The binder covers a largely hydrophobic surface of an HNH endonuclease from Alphaproteobacteria, formed by β-strands, neighbouring loops and a little helix. Tryptophan, methionine and valine side chains line this patch, with an arginine at one end and a lysine at the other.

Target sequence: MPIRAENRWLYPIDWQQLSGTIRFERAGRRCEQCRRPHLRRVAHLGDGRWWDAEASCWRSDQGKRVSMKAGFTLASVRMTYVVLACAHLDHDPGNSASNNLRALCQRCHMIHDAAEHRWQRWWNAFRLRALRDLYEDPRITRQRDAAS

The starting design is a helical minibinder of 68 residues: PNLAELDRMRVRNMLLIQILAAWIKEVAEEEESDKKREAMLAALRKKKGEVETEGAKVQVEFDRVRGQ

Computed backbone of the complex, before any changes:
């Protein structure tokens, strides 16, 4: 996953090596949330359950073994290709401490980002209302989509 | 289909066979009604056989295309 240009200066010079150490050595090429394996196709059910071919079991979106019984049909089985990326837990790209980094598959990364994105939308809306009451410029715009 | 498409089909069939085998084992061990258990096993074994037949056809075509 490419580093956004406005954040590149926050990343350490050895980011590729650090990211690789997190994904391949610490995480063992498995997502640190759900355990989906890097560079493998996996069968999954759309509700977070996925088939761990190595262990011959279904796993939850938390990586724990689970039964297939609830809501399972062969028609619900989908395939996806898994790629791990290194995510910042506190969403601060300037904080590359290893305890702030997590190797996540696309699904877990998207969920991680979506939660922060919802919080930031709420916080920005709250702050804009408070600033309107105290200060003049409410024209704080959300231009990051236009800049990307 | 090109080699990448055949490989995706091959992997899908292998995963479905594993999943069906695991499902068959669960039904055989956990379903209490003898009549329901036998009906489910028959359906699952039939479906697994169908996927195995399709997988063999895909494997032959994969090997042919890889050998070109």
């Amino acid at each position: 996953m490419p580093i956004r240009a406005e954040n590149r200066w926050l990343y350490p010079i050895d980011w590729q090596q650090l990211s690789g150490t997190i994904r391949f050595e610490r995480a063992g090429r498995r997502c640190e949330q759900c355990r989906r394996p890097h560079l493998r196709r996996v069968a999954h059910l759309g509700d977070g359950r996925w088939w761990d071919a190595e262990a011959s079991c279904w796993r939850s979106d938390q990586g724990k073994r689970v039964s297939m019984k609830a809501g399972f049909t062969l028609a619900s089985v989908r395939m996806t290709y898994v790629v791990l990326a290194c995510a910042h837990l506190d969403h601060d790209p300037g904080n590359s401490a290893s305890n702030n980094l997590r190797a996540l598959c696309q699904r877990c990364h998207m969920i991680h980002d979506a939660a922060e994105h919802r919080w930031q939308r709420w916080w920005n809306a709250f702050r804009l209302r408070a600033l309107r009451d105290l200060y003049e410029d409410p024209r704080i715009t959300r231009q990051r989509d236009a800049a990307s | 289909p090109n080699l990448a498409e055949l490989d995706r089909m091959r992997v899908r069939n292998m995963l479905l066979i594993q999943i069906l085998a695991a499902w068959i084992k669960e039904v055989a061990e956990e379903e209490e009604s003898d009549k329901k258990r036998e009906a489910m096993l028959a359906a699952l074994r039939k479906k697994k056989g169908e996927v195995e037949t399709e997988g063999a056809k895909v494997q032959v075509e994969f090997d042919r295309v890889r050998g070109q």

Its first helix lies along the patch, from target Arg41 and Met79, past Trp51, to Phe72 and Lys69. Every structure and outcome described here is computed, not measured. Each step edits the baseline, meaning the best design so far, and edits carry forward only when they yield a new baseline. Edited residues always belong to the binder, and the residues they touch to the target.

## Step 1: Arg8, Gln18 and Ile19

Tryptophan goes in place of Arg8, and methionine in place of both Gln18 and Ile19. Arg8 lies against the like-charged target Arg41, Gln18 hydrogen-bonds to Trp51 and touches Ala53, and Ile19 rests on Trp51 and Trp58. The result is a much poorer predicted binder, with no reliable placement on the target. Loss of the hydrogen bond may contribute, but the edits cannot be judged separately.

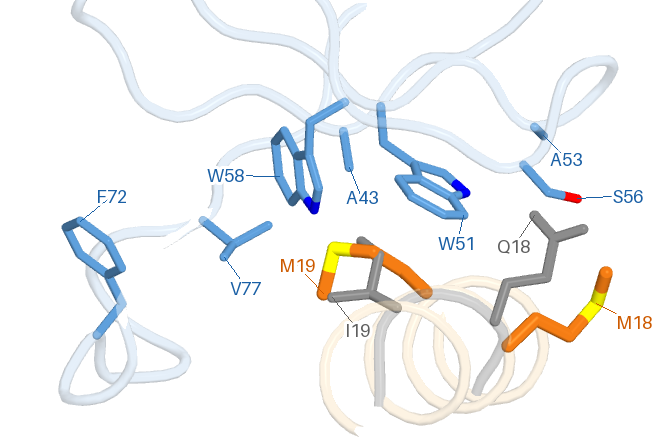
Methionines (new side chains, orange) in place of binder Gln18 and Ile19 (old side chains, gray), near target Trp51, Ala53 and Trp58 (blue). The close-ups each come from a single predicted structure, whose polar contacts are dashed; the text follows the consensus of the predictions, so the two can differ.

## Step 2: Arg12

Isoleucine goes in place of Arg12, which leans on target Met79. This variant is a poorer predicted binder, and its position on the target is uncertain. A short, branched side chain may lack the reach of arginine, despite being more hydrophobic.

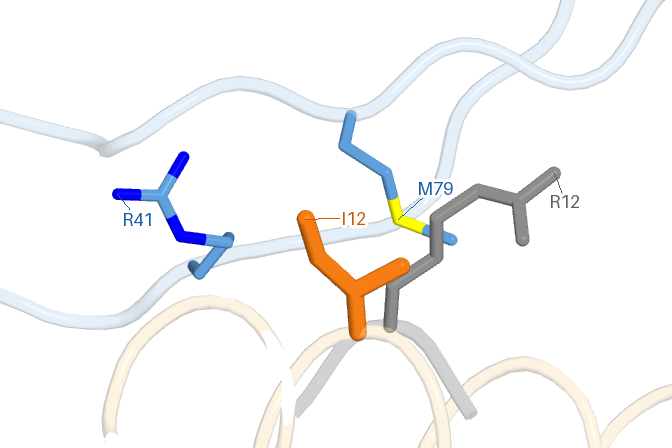
Isoleucine in place of binder Arg12, with target Arg41 and Met79.

## Step 3: Arg8, Leu16 and Gln18

The edits are glutamate in place of Arg8, tyrosine in place of Leu16 and arginine in place of Gln18. Arg8 adjoins target Arg41, Leu16 touches Val77 and Met79, and Gln18 hydrogen-bonds to Trp51. Together they make a much poorer predicted binder, without a trustworthy pose. Glutamate should suit a neighbouring arginine, so the bulkier residues at 16 and 18 are plausible, though unproven, causes.

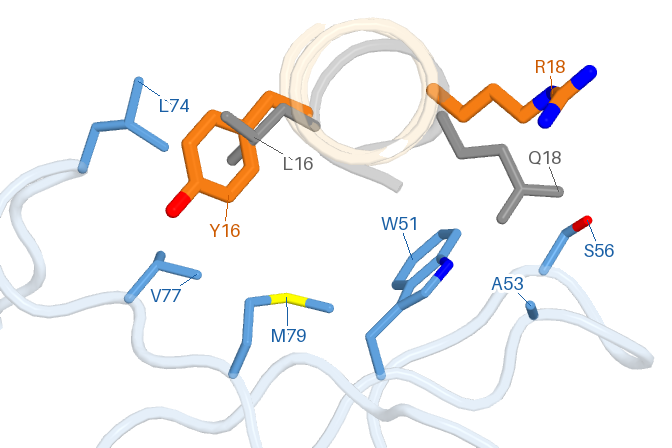
Tyrosine in place of binder Leu16 and arginine in place of Gln18, near target Trp51, Val77 and Met79.

## Step 4: Arg8, Leu20 and Glu26

This step puts isoleucine in place of Arg8, methionine in place of Leu20 and leucine in place of Glu26. Arg8 meets target Arg41, Leu20 sits on Leu74, and Glu26 only grazes Ser67, Met68 and Lys69. The design is a much poorer predicted binder. It has no dependable pose, so contacts cannot reveal which edit is responsible.

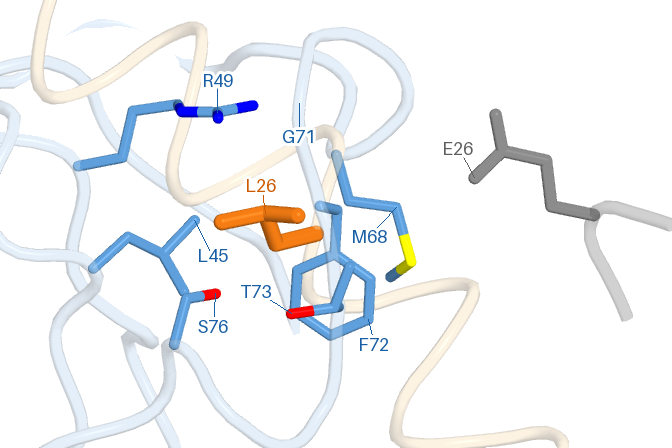
Leucine in place of binder Glu26, overlaid on the baseline pose near target Met68 and Phe72.

## Step 5: Arg12

Histidine is tried in place of Arg12, the neighbour of target Met79. A poorer predicted binder results. Histidine still touches Met79, so the contacts alone do not explain the decline.

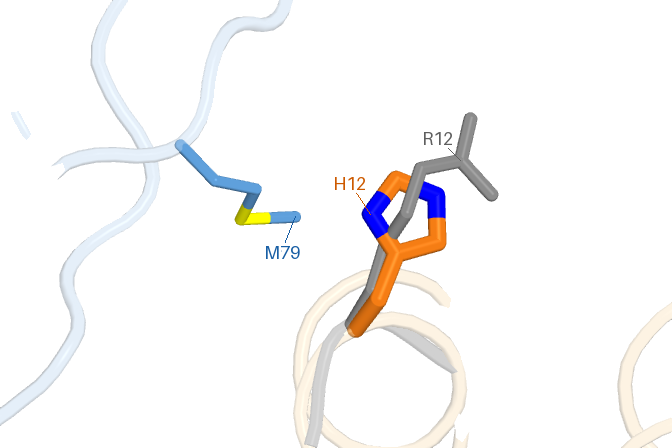
Histidine in place of binder Arg12, beside target Met79.

## Step 6: Gln18

Isoleucine goes in place of Gln18, which lies against target Trp51 and Ala53 and hydrogen-bonds to the tryptophan. This edit alone gives a much poorer predicted binder, one that cannot be placed with confidence. Isoleucine has no polar group and branches close to the backbone, suggesting that the site favors glutamine's amide, its slender shape, or both. Losing Gln18 could also account for steps 1 and 3.

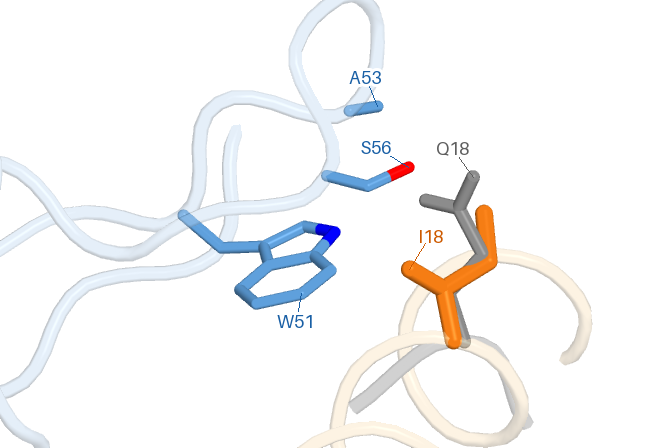
Isoleucine in place of binder Gln18, overlaid on the baseline pose with target Trp51, Ala53 and Ser56.

## Step 7: Ser33 and Glu54

Aspartate goes in place of Ser33, in the binder's loop, and lysine in place of Glu54, in its second helix. Neither original residue has a steady contact with the target. The variant is a better predicted binder and becomes the baseline, carrying both edits forward. The new residues make no steady contact either, so the interface offers no explanation. An effect on the binder's own fold or charge distribution is possible.

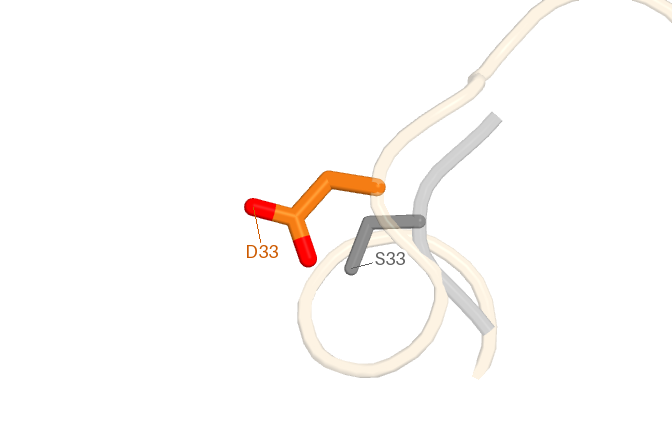
Aspartate in place of binder Ser33, with no target residue near enough to draw.

## Step 8: Arg12

Phenylalanine goes in place of Arg12, which rests on target Met79. This is a better predicted binder, and Phe12 joins the baseline. The ring covers Val77 and Arg78 as well as Met79. Nearby, binder Arg8 and Val11 now reach Met79, and binder Leu15 reaches Ala43. A broad nonpolar ring probably seats this end of the helix on the strand in a way that branched isoleucine and the smaller, more polar histidine do not.

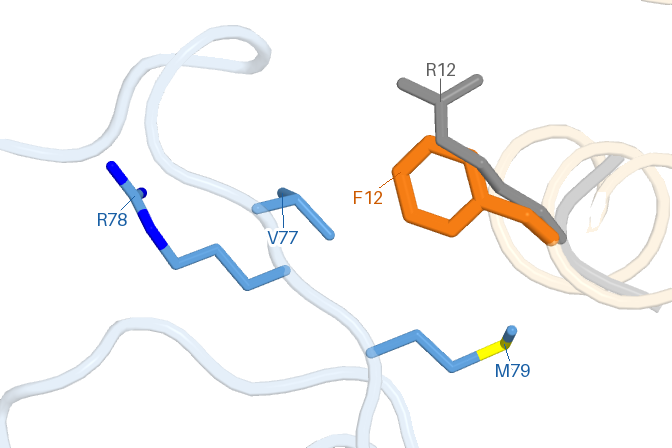
Phenylalanine in place of binder Arg12, with target Val77, Arg78 and Met79.

## Step 9: Glu30

The edit is aspartate in place of Glu30, which forms a salt bridge with target Lys69. The design is about as good a predicted binder as the baseline, which keeps Glu30. The shorter aspartate has no steady target contact, implying that this salt bridge adds little, as is common for charge pairs exposed to water.

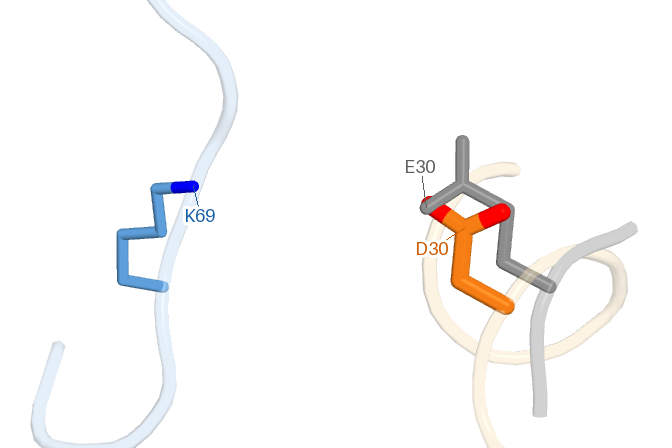
Aspartate in place of binder Glu30, with target Lys69.

## Step 10: Asp7, Ala22 and Trp23

Methionine goes in place of Asp7, leucine in place of Ala22 and asparagine in place of Trp23. Asp7 forms a salt bridge with target Arg41, Ala22 sits against Trp51, and Trp23 covers Met68 and Phe72. The outcome is a much poorer predicted binder with no settled pose. A lost charge pair, crowding at Trp51 and the removal of a large aromatic surface could each contribute.

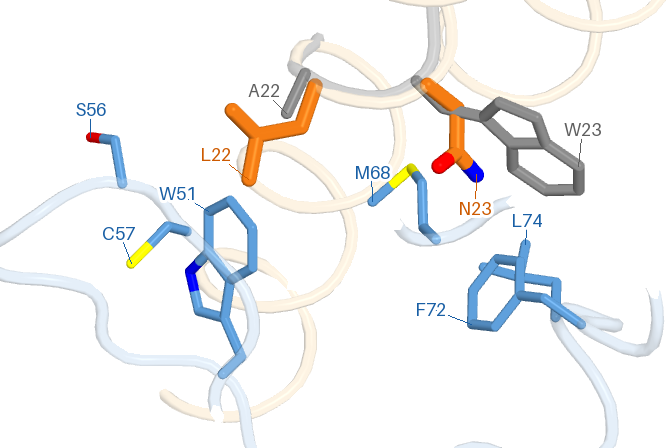
Leucine in place of binder Ala22 and asparagine in place of Trp23, overlaid on the baseline pose near target Trp51, Met68 and Phe72.

## Step 11: Phe12 and Glu26

This step has isoleucine in place of Phe12 and phenylalanine in place of Glu26. Phe12 spans target Val77 to Met79, and in the current baseline Glu26 hydrogen-bonds to Ser67. The pair yields a much poorer predicted binder, whose placement is unreliable. Isoleucine at 12 is already unfavorable in step 2, and losing the hydrogen bond may add to the cost.

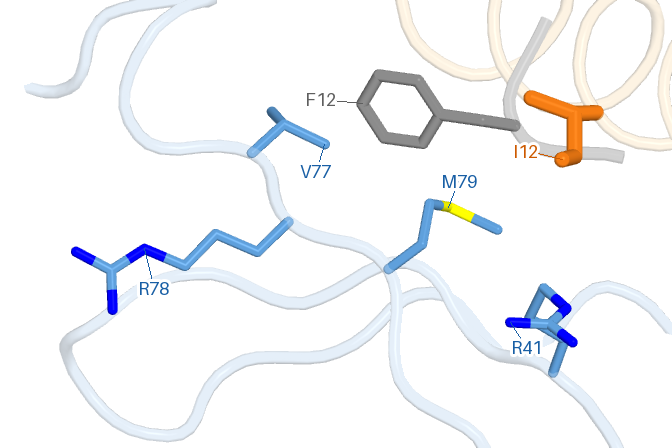
Isoleucine in place of binder Phe12, with target Arg41, Val77, Arg78 and Met79.

## Step 12: Arg8, Val11 and Glu26

Glutamine goes in place of Arg8, isoleucine in place of Val11 and phenylalanine in place of Glu26. Arg8 touches target Met79, Val11 touches Arg41 and Met79, and Glu26 bonds to Ser67. Again the design is a much poorer predicted binder without a credible pose. Phe26 is shared with step 11, which makes it a suspect, but it is never tested alone.

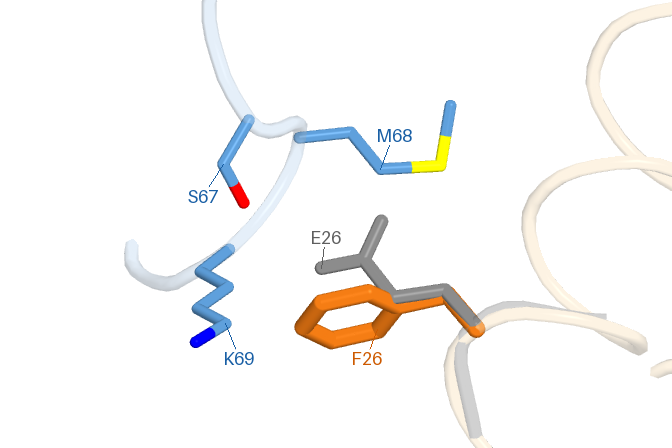
Phenylalanine in place of binder Glu26, overlaid on the baseline pose with target Ser67, Met68 and Lys69.

## Step 13: Ile19, Glu26 and Lys47

The edits are tyrosine in place of Ile19, valine in place of Glu26 and arginine in place of Lys47. Ile19 nestles among target Trp51, Trp58 and Phe72, Glu26 bonds to Ser67, and Lys47 reaches Leu74 from the second helix. A much poorer predicted binder emerges, with its pose unresolved. Tyrosine may be too large for the aromatic cluster, and valine's side chain cannot hydrogen-bond.

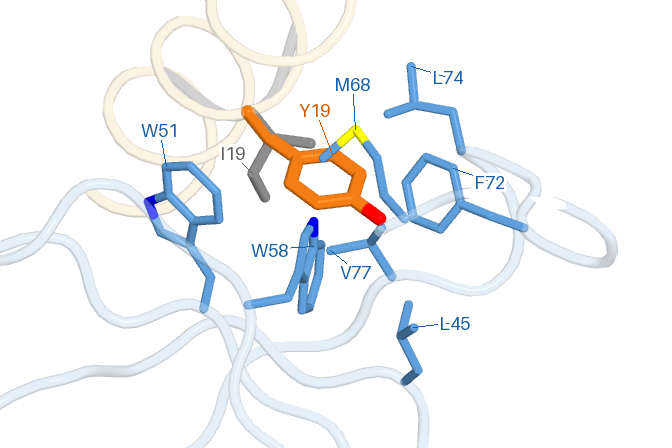
Tyrosine in place of binder Ile19, overlaid on the baseline pose among target Trp51, Trp58 and Phe72.

## Step 14: Val11 and Lys47

Glutamate goes in place of Val11, which touches target Arg41 and Met79, and leucine in place of Lys47, which touches Leu74. The variant is a much poorer predicted binder. Leu47 still meets Leu74, while Glu11 gains a salt bridge with Arg41 but leaves Met79. Binder Phe12 also loses Arg78, and binder Leu15 loses Val42 and Ala43. The likely lesson is that a new charge pair does not repay loosened hydrophobic packing.

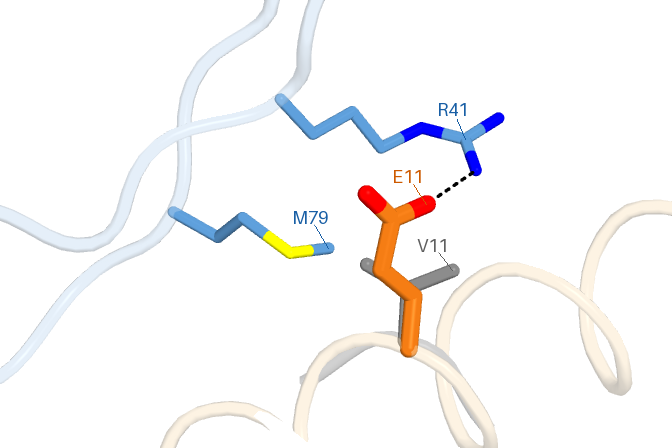
Glutamate in place of binder Val11, with target Arg41 and Met79.

## Step 15: Ile19 and Trp23

Here glutamate is in place of Ile19 and phenylalanine in place of Trp23. Between them, the old residues cover target Trp51, Trp58, Met68 and Phe72. This is a much poorer predicted binder, and it is modelled on a different site. There Glu19 meets target Trp122 and Phe126 and pairs with Arg129, while Phe23 lies on Arg118 and Trp122. The cost of burying a charge among aromatic rings probably disfavors the original site, although the smaller ring at 23 may matter too.

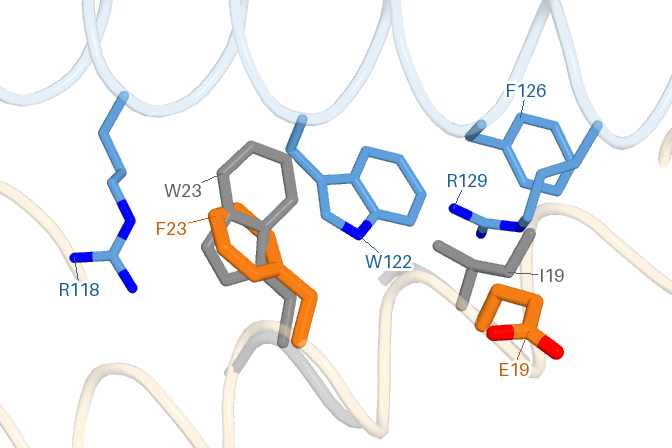
Glutamate in place of binder Ile19 and phenylalanine in place of Trp23, with the old binder overlaid on the new pose near target Arg118, Trp122, Phe126 and Arg129.

## Step 16: Phe12 and Glu30

Serine goes in place of Phe12, which covers target Val77 to Met79, and leucine in place of Glu30, the partner of Lys69. The design is a poorer predicted binder. Ser12 retains only Met79, and Leu30 merely brushes Lys69. Binder Arg8 and Val11 lose Met79, though binder Leu16 gains it, and binder Asp7 loses its salt bridge with Arg41. Since the Lys69 bridge seems dispensable in step 9, the missing ring is the likelier cause.

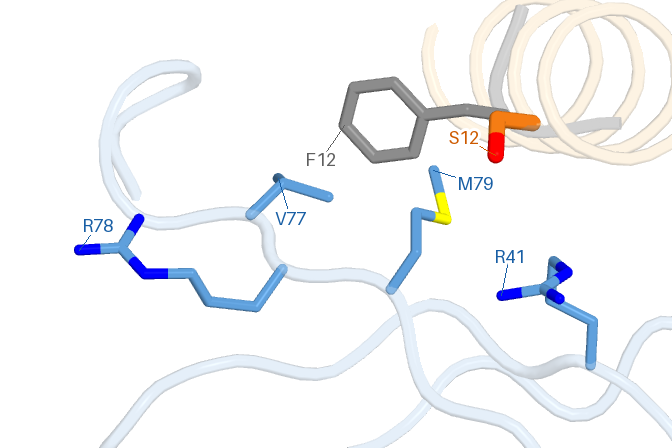
Serine in place of binder Phe12, with target Arg41, Val77, Arg78 and Met79.

## Step 17: Leu15

Valine goes in place of Leu15, which fits against target Val42, Ala43 and Met79. Although only one carbon is removed, the result is a much poorer predicted binder. Val15 just skims Ala43, Trp51 and Met79. Binder Arg8 and Val11 also lose Met79, and binder Phe12 loses Arg78. Leucine's reach appears to anchor the surrounding contacts, and valine is also less suited to a helix.

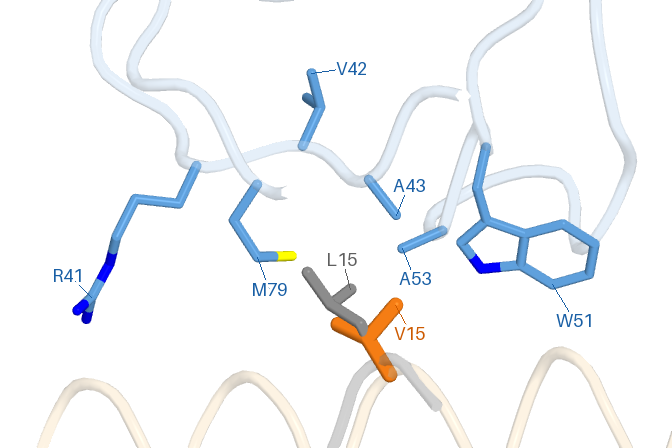
Valine in place of binder Leu15, with target Val42, Ala43, Trp51 and Met79.

## Step 18: Leu15 and Gln18

This step puts phenylalanine in place of Leu15 and methionine in place of Gln18. Leu15 contacts target Val42, Ala43 and Met79, and Gln18 hydrogen-bonds to Trp51. The combination is a much poorer predicted binder that finds no convincing pose. The ring may overfill leucine's space, but step 6 suggests that losing Gln18 could be enough.

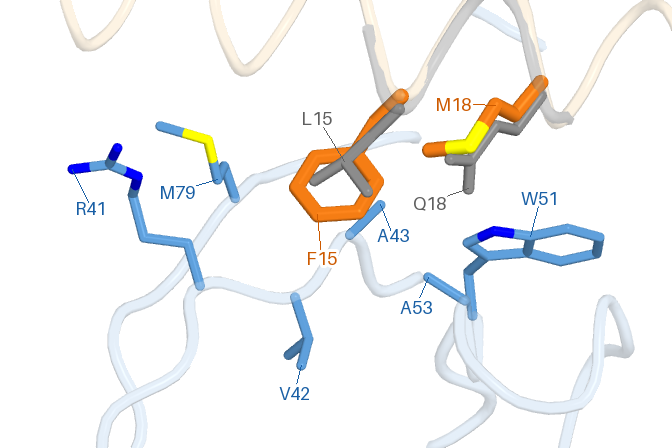
Phenylalanine in place of binder Leu15 and methionine in place of Gln18, near target Val42, Ala43, Trp51 and Met79.

## Step 19: Arg8, Met40 and Lys47

Tryptophan goes in place of Arg8, and glutamine in place of both Met40 and Lys47. Arg8 touches target Met79, Met40 has no steady target contact, and Lys47 rests on Leu74. The variant is a better predicted binder, and all three edits enter the baseline.

Trp8 spreads over Arg41, Met79 and Thr80, while Gln40 makes no steady contact and Gln47 only grazes Leu74. Binder Glu26 now lies against Met68 and hydrogen-bonds to its backbone. Tryptophan plausibly helps by offering Arg41 an aromatic face instead of a like charge, though its share cannot be separated from that of the glutamines. Its presence in step 1 suggests that the trouble there lies with the methionines, although the baseline differs.

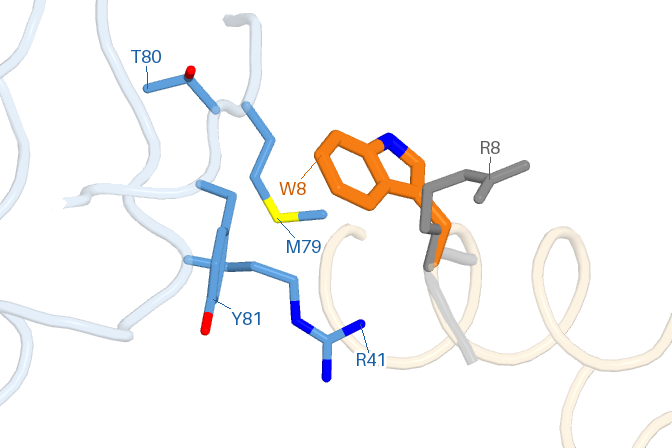
Tryptophan in place of binder Arg8, with target Arg41, Met79, Thr80 and Tyr81.

## The resulting design

The best design overall comes from step 19: PNLAELDWMRVFNMLLIQILAAWIKEVAEEEEDDKKREAQLAALRKQKGEVETKGAKVQVEFDRVRGQ

It carries Trp8, Phe12, Asp33, Gln40, Gln47 and Lys54. It is a much better predicted binder than the starting design, and its interface is modelled with confidence.

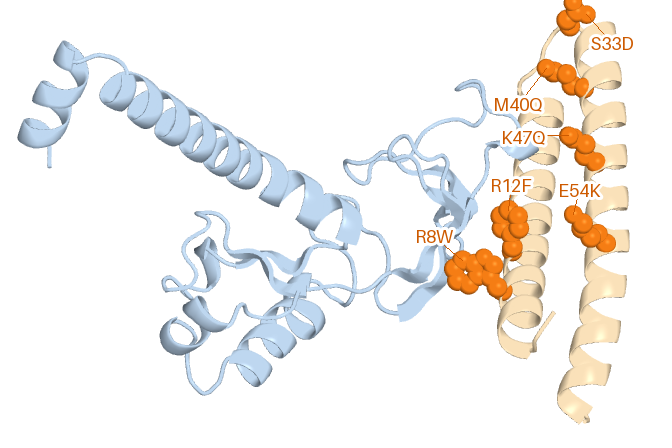
The final complex, with the target pale blue, the binder pale orange and side chains that differ from the start as orange spheres.

## What the target wants

The predictions favor a helix with a closely fitted hydrophobic face. Around target Arg41 and Met79, they favor phenylalanine at binder position 12 and leucine at 15, both supported by single edits. Tryptophan at 8 and valine at 11 also appear suitable, on the evidence of combined edits. Further along, the best design keeps Leu16 and Leu20 on target Leu74, Ile19 and the small Ala22 on Trp51, and Trp23 on Met68 and Phe72, though none is tested alone.

Among the binder's polar residues, Gln18 has the clearest support, and in the final model it hydrogen-bonds to target Trp51, Ser56 and the backbone of Ala53. Binder Asp7, paired with Arg41, and Glu26, bonded to Ser67 and Met68, also seem worth keeping, whereas the salt bridge to target Lys69 appears optional.

The predictions argue against shortening Leu15, putting smaller or β-branched residues at 12, and exchanging Gln18 for a hydrophobic residue. More tentatively, they disfavor a negative charge at 11 or 19 and a nonpolar residue at 26. Added hydrophobicity seems to help only where the side chain fits the surface and leaves the hydrogen bonds intact.